The target is a bacterial HTH hxlR-type domain-containing protein.

Target sequence: MTKKISNSEKLFHCPVEATLSQIGGKYKMIILCHLIHDGTLRYNELQKYIPQATAKMLTQQLKELEHDGIIHRKVYPVVPPKTEYSLTERGKTLTDIIHSMRDWGRKYMAGSFEE

Starting nanobody, numbered sequentially rather than by an antibody scheme: QVQLQESGGGLVQAGGSLRLSCAASGRTSSIIWMGWFRQAPGKEREFVAAVNAGDGSTYNADSVKGRFTISRDNAKNTVSLQMNSLKPEDTAVYYCAAYVEDDDTNLVILYWGQGTQVTVSS

Predicted structure:
Amino acid sequence: MTKKISNSEKLFHCPVEATLSQIGGKYKMIILCHLIHDGTLRYNELQKYIPQATAKMLTQQLKELEHDGIIHRKVYPVVPPKTEYSLTERGKTLTDIIHSMRDWGRKYMAGSFEE
Amino acid sequence: QVQLQESGGGLVQAGGSLRLSCAASGRTSSIIWMGWFRQAPGKEREFVAAVNAGDGSTYNADSVKGRFTISRDNAKNTVSLQMNSLKPEDTAVYYCAAYVEDDDTNLVILYWGQGTQVTVSS
């Protein structure tokens, strides 16, 4: 584990709020869902999976996930440069949460998504 | 913007040694990797070695493994390539390279030095 309220020094009101401080955000759980399902992905692959996200927003969400230790970014010294994203061990612990969100969506929002 | 300045090239006999240096200036805190490429006449530019600015891990091309050692100075703005047991086929223009994160887009931009000639005579 690590200090992931690290730079705040503030206590959260409850554990759910603490969790949301790291995985809340417009695209973070969607990014994690793809990394769980598809494994390691390049930046342009994530863009294709989340076309509604602007490049600026996607980049910011990825930077926050990396800062909080949930994903790992690897840059390769090749030409042209290659950047990949993958789950850390900490990030993999979110798998059950994502599955629960998926199960709820399947039960209560049937017809609202592509299978 | 990052600027790269190479030094240390020259003429050397086969079996000899040279040490190349590359000093980086500008936005050096955004450098992820520094390294060396080389280009012999009539050939494509090829990777030689790189060092990670964060964790210090290194990569070497198979053709130079065991003979060339890349290192980063205490200043962290300078990378060196120690080239031992030089062969005529090592003759090339050696280019310093830096992989730099663009703060706005998370893209990685590759910057090149002007190159330094290394000539190994038989």

All structures and binding outcomes described here come from computation, and none has been measured.

The first variant changes the nanobody's Trp33 to Phe in CDR1, with Thr105 to Ser and Leu110 to Phe in CDR3. Predicted affinity is far lower than for the starting parent sequence. In the parent, Trp33 lies against target Val75 and Pro77 and hydrogen bonds to the Val75 backbone, Thr105 makes a backbone hydrogen bond with target Thr59, and Leu110 meets target Val79 and Pro81. Phenylalanine lacks tryptophan's ring NH donor, a plausible cost, but the variant cannot be placed reliably and no single mutation can be blamed.

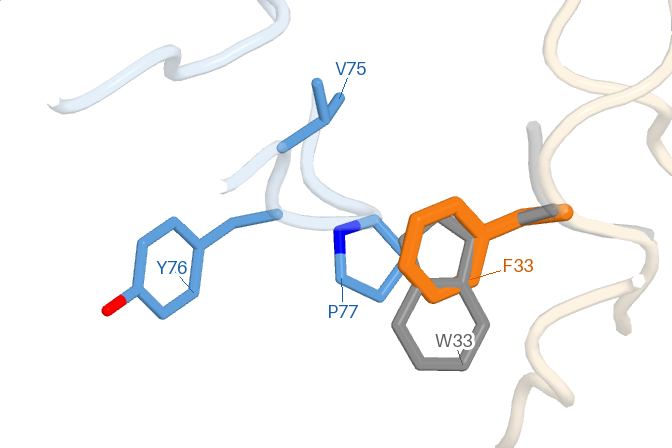
Trp33 to Phe beside target Val75, Tyr76 and Pro77, with the old side chain gray, the new one orange and target residues blue. These views use one predicted model apiece and draw its polar contacts as dashes; the discussion ignores those that don't recur across predictions.

Tyr99 to Ser, Asn106 to Gly and Val108 to Ile, all in CDR3, are together expected to hurt badly. The parent's Tyr99 covers target Pro77, Val78 and Pro81 and hydrogen bonds to that loop's backbone. Asn106 contacts target Thr59 and Tyr85, while Val108 meets target Val75 and Pro81. No dependable complex emerges, though serine seems too small to replace a ring on this nonpolar surface.

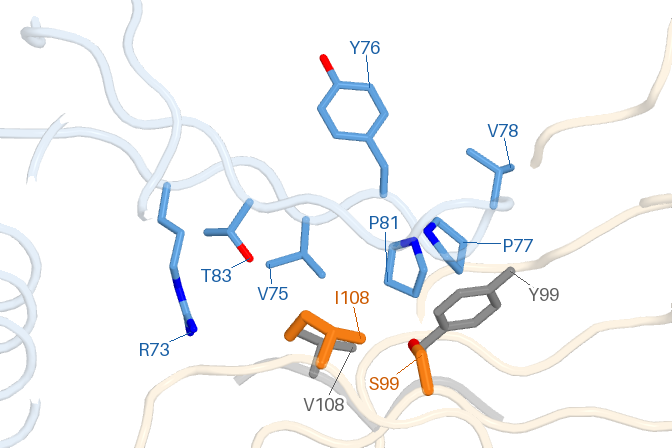
Tyr99 to Ser and Val108 to Ile, with target Val75, Pro77, Val78 and Pro81.

Pairing Tyr99 to Leu with Leu110 to Val comes out behind in the prediction. Both parent residues rest on the target loop that runs from Pro77 to Pro81. The replacements are hydrophobic, so the loss may reflect shape: leucine has no flat ring, and valine has less reach than leucine. The new contacts are too uncertain to check this.

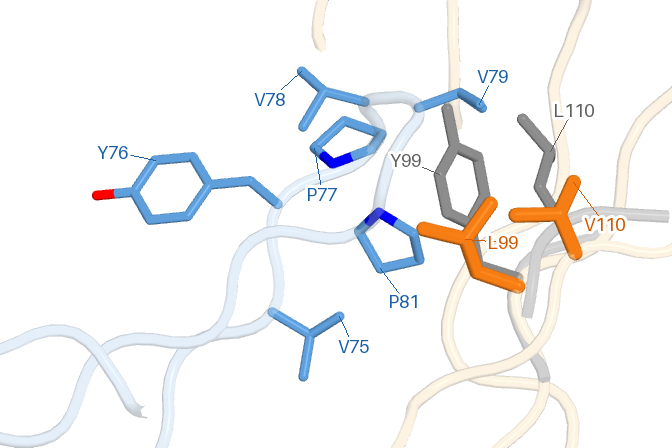
Tyr99 to Leu and Leu110 to Val, near target Pro77, Val78, Val79 and Pro81.

Asn106 to Gly and Val108 to Ile, now with Tyr99 intact, are predicted to boost binding, and both enter the parent sequence. Gly106 gives up the hydrogen bond to target Tyr85 and only grazes Thr59 and Arg73. Ile108 keeps target Val75 and Pro81 under a larger nonpolar side chain, and binder Glu101 gains a salt bridge to target Lys63, perhaps because glycine lets CDR3 settle differently. The comparison also identifies Tyr99 to Ser as the damaging addition in the second variant.

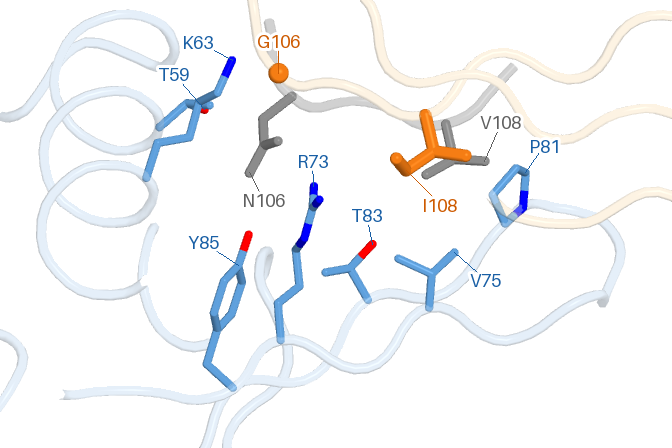
Val108 to Ile and Asn106 to Gly, with target Thr59, Lys63, Val75, Pro81 and Tyr85.

Next come Ile32 to Gln in CDR1, Tyr59 to Phe in CDR2 and Ile108 to Asn in CDR3, which are predicted to diminish binding sharply. In the parent, both isoleucines press on target Val75, whereas binder Tyr59 has no consistent partner. The variant has no trustworthy bound structure, but putting polar amides against a nonpolar patch is a likely cause, since they must shed water for little return.

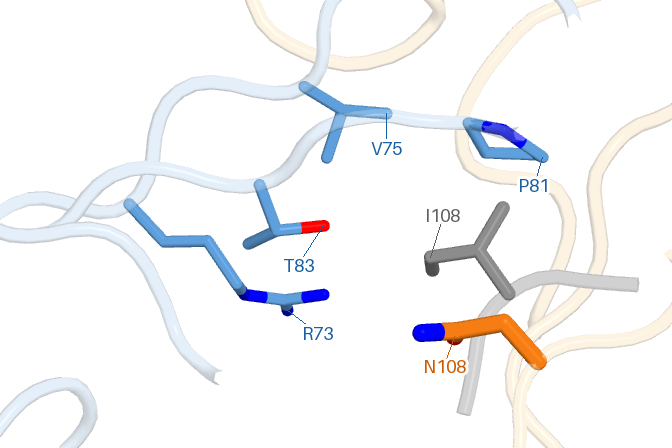
Ile108 to Asn among target Arg73, Val75, Pro81 and Thr83.

With Tyr59 to Lys, Tyr99 to Phe and Ile109 to Leu, predicted affinity is higher, and all three mutations are carried forward. Binder Lys59 now leans on target Pro77, possibly using its long hydrocarbon stem. Phe99 loses tyrosine's hydrogen bonds yet still covers target Pro77, Val78 and Pro81, suggesting that the ring matters more than the hydroxyl. CDR3 position 109 makes no lasting contact before or after. The gain belongs to the set.

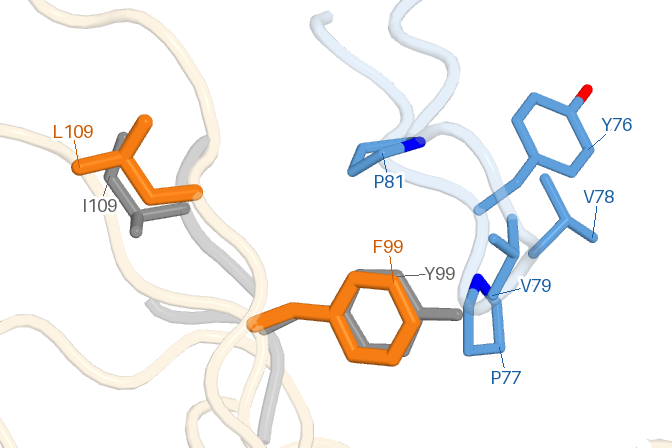
Tyr99 to Phe and Ile109 to Leu, with target Pro77, Val78, Val79 and Pro81.

Asp103 to Glu and Leu107 to Pro, both in CDR3, are expected to hurt. Asp103 has no regular partner in this parent, and the longer glutamate only brushes target Lys63. Leu107 rests on target Tyr43, a contact that proline fails to keep here. Trading hydrophobic packing for a glancing touch may explain the decline.

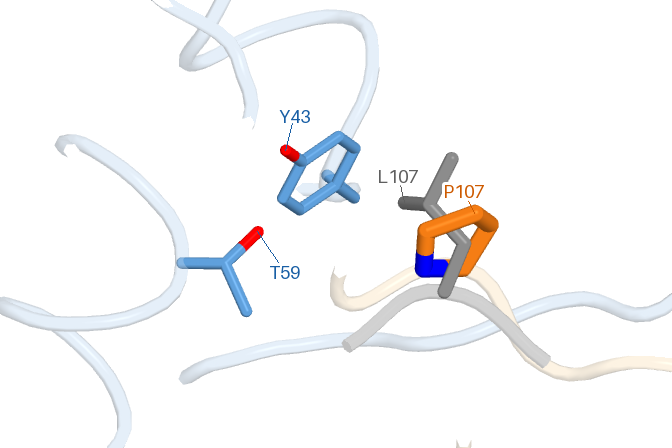
Leu107 to Pro, shown with target Tyr43 and Thr59.

A variant combining Asn52 to His in CDR2 with Asp103 to Glu and Leu107 to Pro also comes out behind the parent sequence in the prediction. Neither residue at binder position 52 engages the target steadily. The CDR3 pattern repeats, with target Tyr43 released and Lys63 scarcely reached, so the histidine offers no evident compensation.

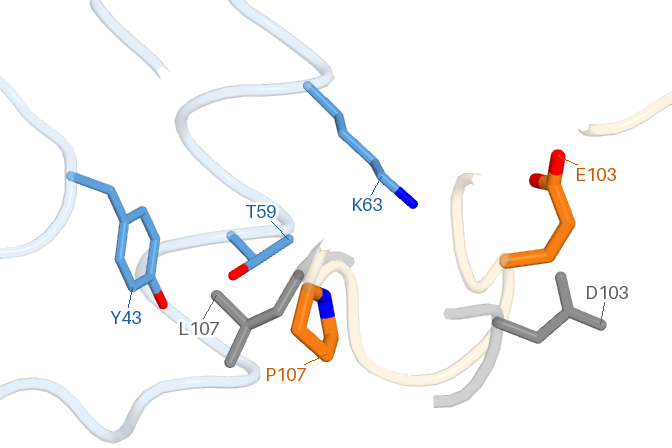
Leu107 to Pro and Asp103 to Glu, with target Tyr43, Thr59 and Lys63.

Glu101 to Asp with Leu107 to Pro comes out ahead in the prediction and becomes the parent sequence. Asp101 keeps the salt bridges to target Lys63 and Arg73 and also nestles against Lys63. Pro107 this time sits on target Tyr43 and Thr83, and binder Ile108 reaches Thr83 too, although binder Thr105 loses its backbone hydrogen bond to target Thr59. The shorter acid and rigid proline may suit the same loop shape. Proline appeared in both preceding variants without these contacts, so a mutation has to be judged alongside its neighbors.

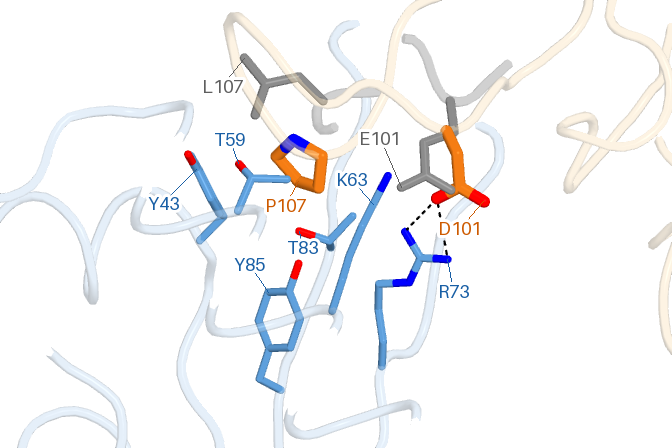
Leu107 to Pro and Glu101 to Asp, with target Tyr43, Lys63, Arg73 and Thr83.

Changing Phe99 to Ser and Pro107 to Leu leaves predicted affinity much lower. This removes the ring lying on target Pro77, Val78 and Pro81, along with the proline against Tyr43 and Thr83, and no convincing binding arrangement remains. Earlier parents accommodated Leu107, while both Ser99 variants fare very poorly, making serine the stronger suspect.

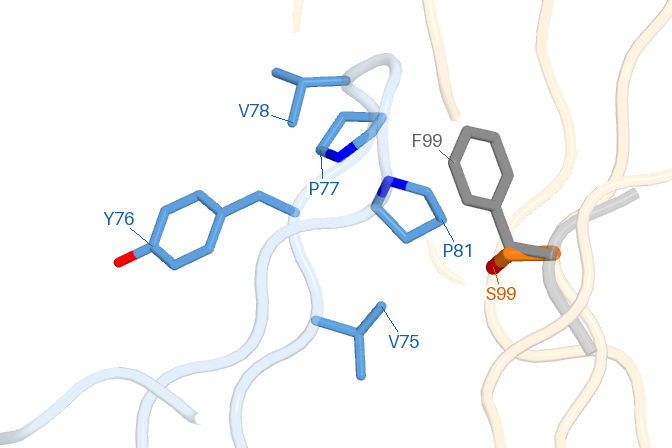
Phe99 to Ser beside target Pro77, Val78 and Pro81.

Val100 to Ala, Asp103 to Glu and Leu110 to Val, all in CDR3, leave predicted binding about level, so the parent sequence stays. Position 100 has no stable target contact either way. Asp103 forms a salt bridge with target Lys63 in the current parent, whereas Glu103 simply lies against it. Position 110 shifts from target Val79 to Pro81, which binder Phe99 stops contacting. These exchanges appear to be minor or to cancel.

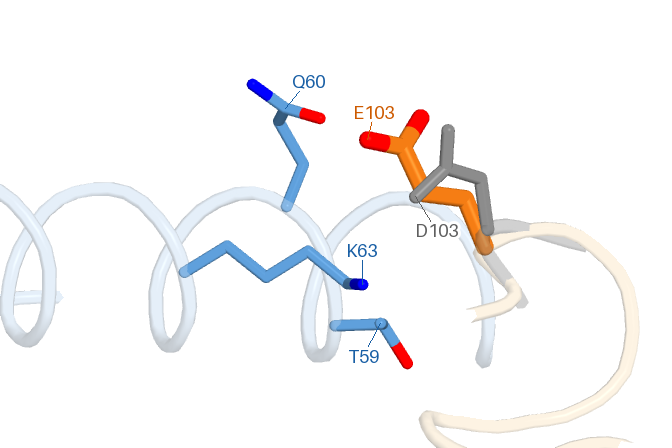
Asp103 to Glu near target Thr59, Gln60 and Lys63.

Ile32 to Val with Asp103 to Glu is predicted to diminish binding. Val32 still meets target Val75, but with one carbon fewer to bury. Glu103 replaces the salt bridge with faint contacts to target Lys56, Thr59 and Lys63, and binder Ile108 loses target Thr83. Because Glu103 was tolerated in the previous variant, the smaller residue at 32 may be responsible, though it is not tested alone.

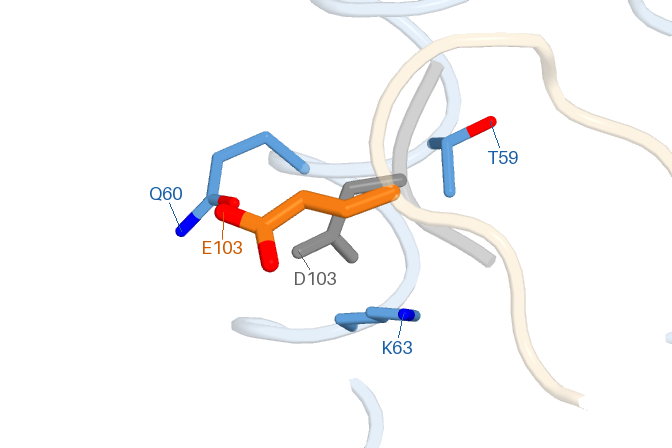
Asp103 to Glu, with target Thr59, Gln60 and Lys63 alongside.

Asp101 to Lys and Gly106 to Val put the next variant far behind in the prediction. Asp101 pairs with target Lys63 and Arg73, so lysine would bring a positive charge to an already positive site. Gly106 skims target Tyr43, Ala55 and Thr59, where a branched valine could crowd the surface or restrict the loop. Both explanations are inferences, as the variant's placement is unresolved.

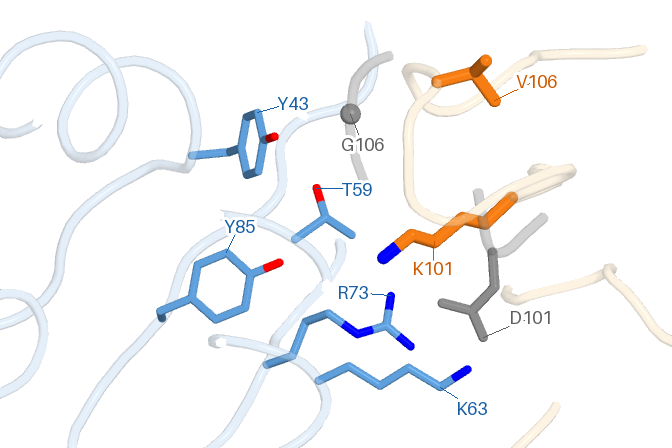
Asp101 to Lys and Gly106 to Val, with target Tyr43, Thr59, Lys63 and Arg73.

For Val100 to Ala with Asp103 to Glu, predicted affinity is essentially unchanged, and neither mutation is kept. Ala100, like valine, has no steady partner. Glu103 only grazes target Lys56 and Lys63, and binder Asp101 also loses its salt bridge to Lys63. The contacts alone would suggest a loss, so those particular charge pairs may contribute less than their presence implies.

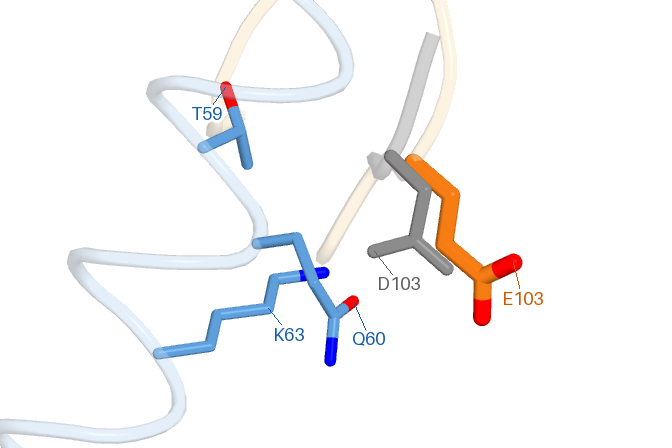
Asp103 to Glu and the target helix residues Thr59, Gln60 and Lys63.

Ala53 to Trp in CDR2, together with Asp103 to Glu and Leu110 to Val, is expected to neither help nor hurt, and the parent sequence stands. Even bulky tryptophan finds no consistent contact from position 53, and added size presumably does little without a surface to cover. As before, Glu103 lies against target Lys63, Val110 trades target Val79 for Pro81, and binder Phe99 leaves Pro81.

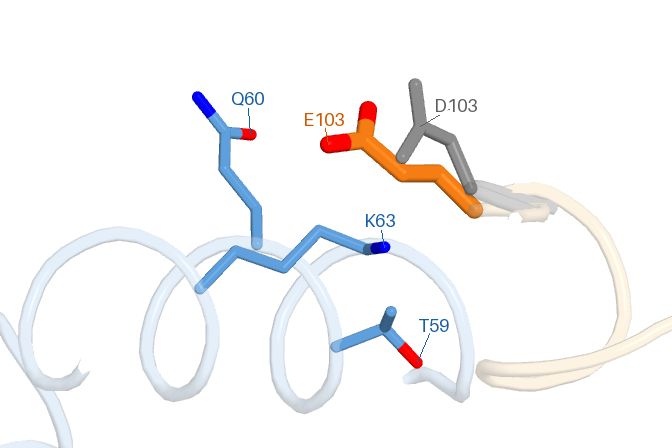
Asp103 to Glu, drawn with target Thr59, Gln60 and Lys63.

Mutating Asp101 to Ala, Asp103 to Gly and Asp104 to Leu is predicted to diminish binding greatly. In the parent, Asp101 and Asp103 supply the salt bridges to the target's basic patch at Lys63 and Arg73, while Asp104 lightly touches target Ala55 and Lys56. The variant yields no reliable complex. Stripping so much negative charge from CDR3 probably spoils its match to that patch, although the individual effects cannot be separated.

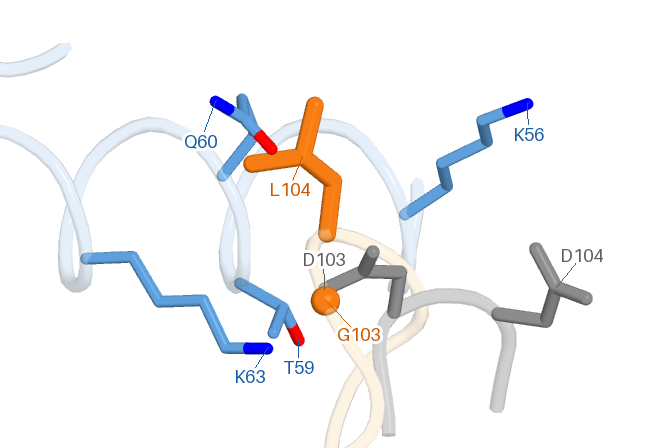
Asp103 to Gly and Asp104 to Leu, overlaid on the parent's pose, with target Lys56, Thr59, Gln60 and Lys63.

The best design overall carries Tyr59 to Lys, Tyr99 to Phe, Glu101 to Asp, Asn106 to Gly, Leu107 to Pro, Val108 to Ile and Ile109 to Leu. It comes out far ahead of the starting nanobody in the prediction, with moderate confidence in its modelled interface.

Final sequence: QVQLQESGGGLVQAGGSLRLSCAASGRTSSIIWMGWFRQAPGKEREFVAAVNAGDGSTKNADSVKGRFTISRDNAKNTVSLQMNSLKPEDTAVYYCAAFVDDDDTGPILLYWGQGTQVTVSS

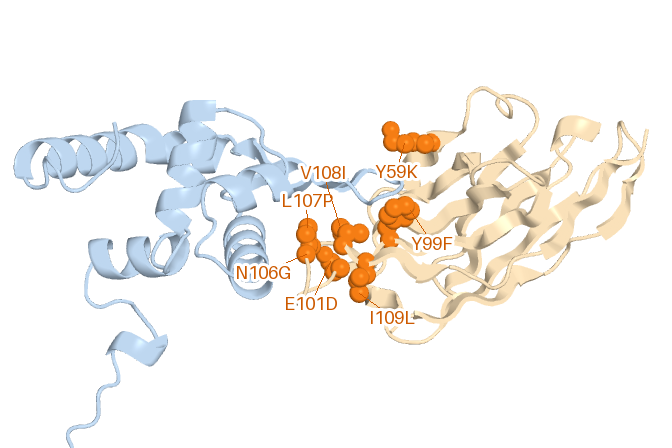
The whole final complex, with the target pale blue, the binder pale orange and side chains that differ from the start as orange spheres.

The predictions favor a binder that wraps the target's nonpolar stretch from Val75 to Pro81. That means an aromatic ring at binder position 99, with no need for a hydroxyl, isoleucines at 32 and 108, and Trp33 bonding to the target backbone. Binder Phe47, Ala50 and Lys59 surround target Pro77, while binder Phe37, Leu110 and Trp112 cover target Val79.

They also favor an acidic CDR3 facing target Lys63 and Arg73, centered on Asp101, in combination with a small Gly106 and a Pro107 that rests on target Tyr43 and Thr83. Binder positions 53, 100, 103 and 110 accept some substitutions without predicted gain. The changes to avoid, judged mostly from combined mutations, are removing the ring at 99, placing polar residues at 32 or 108, shrinking 32 or 33, and reversing or stripping away the loop's negative charge.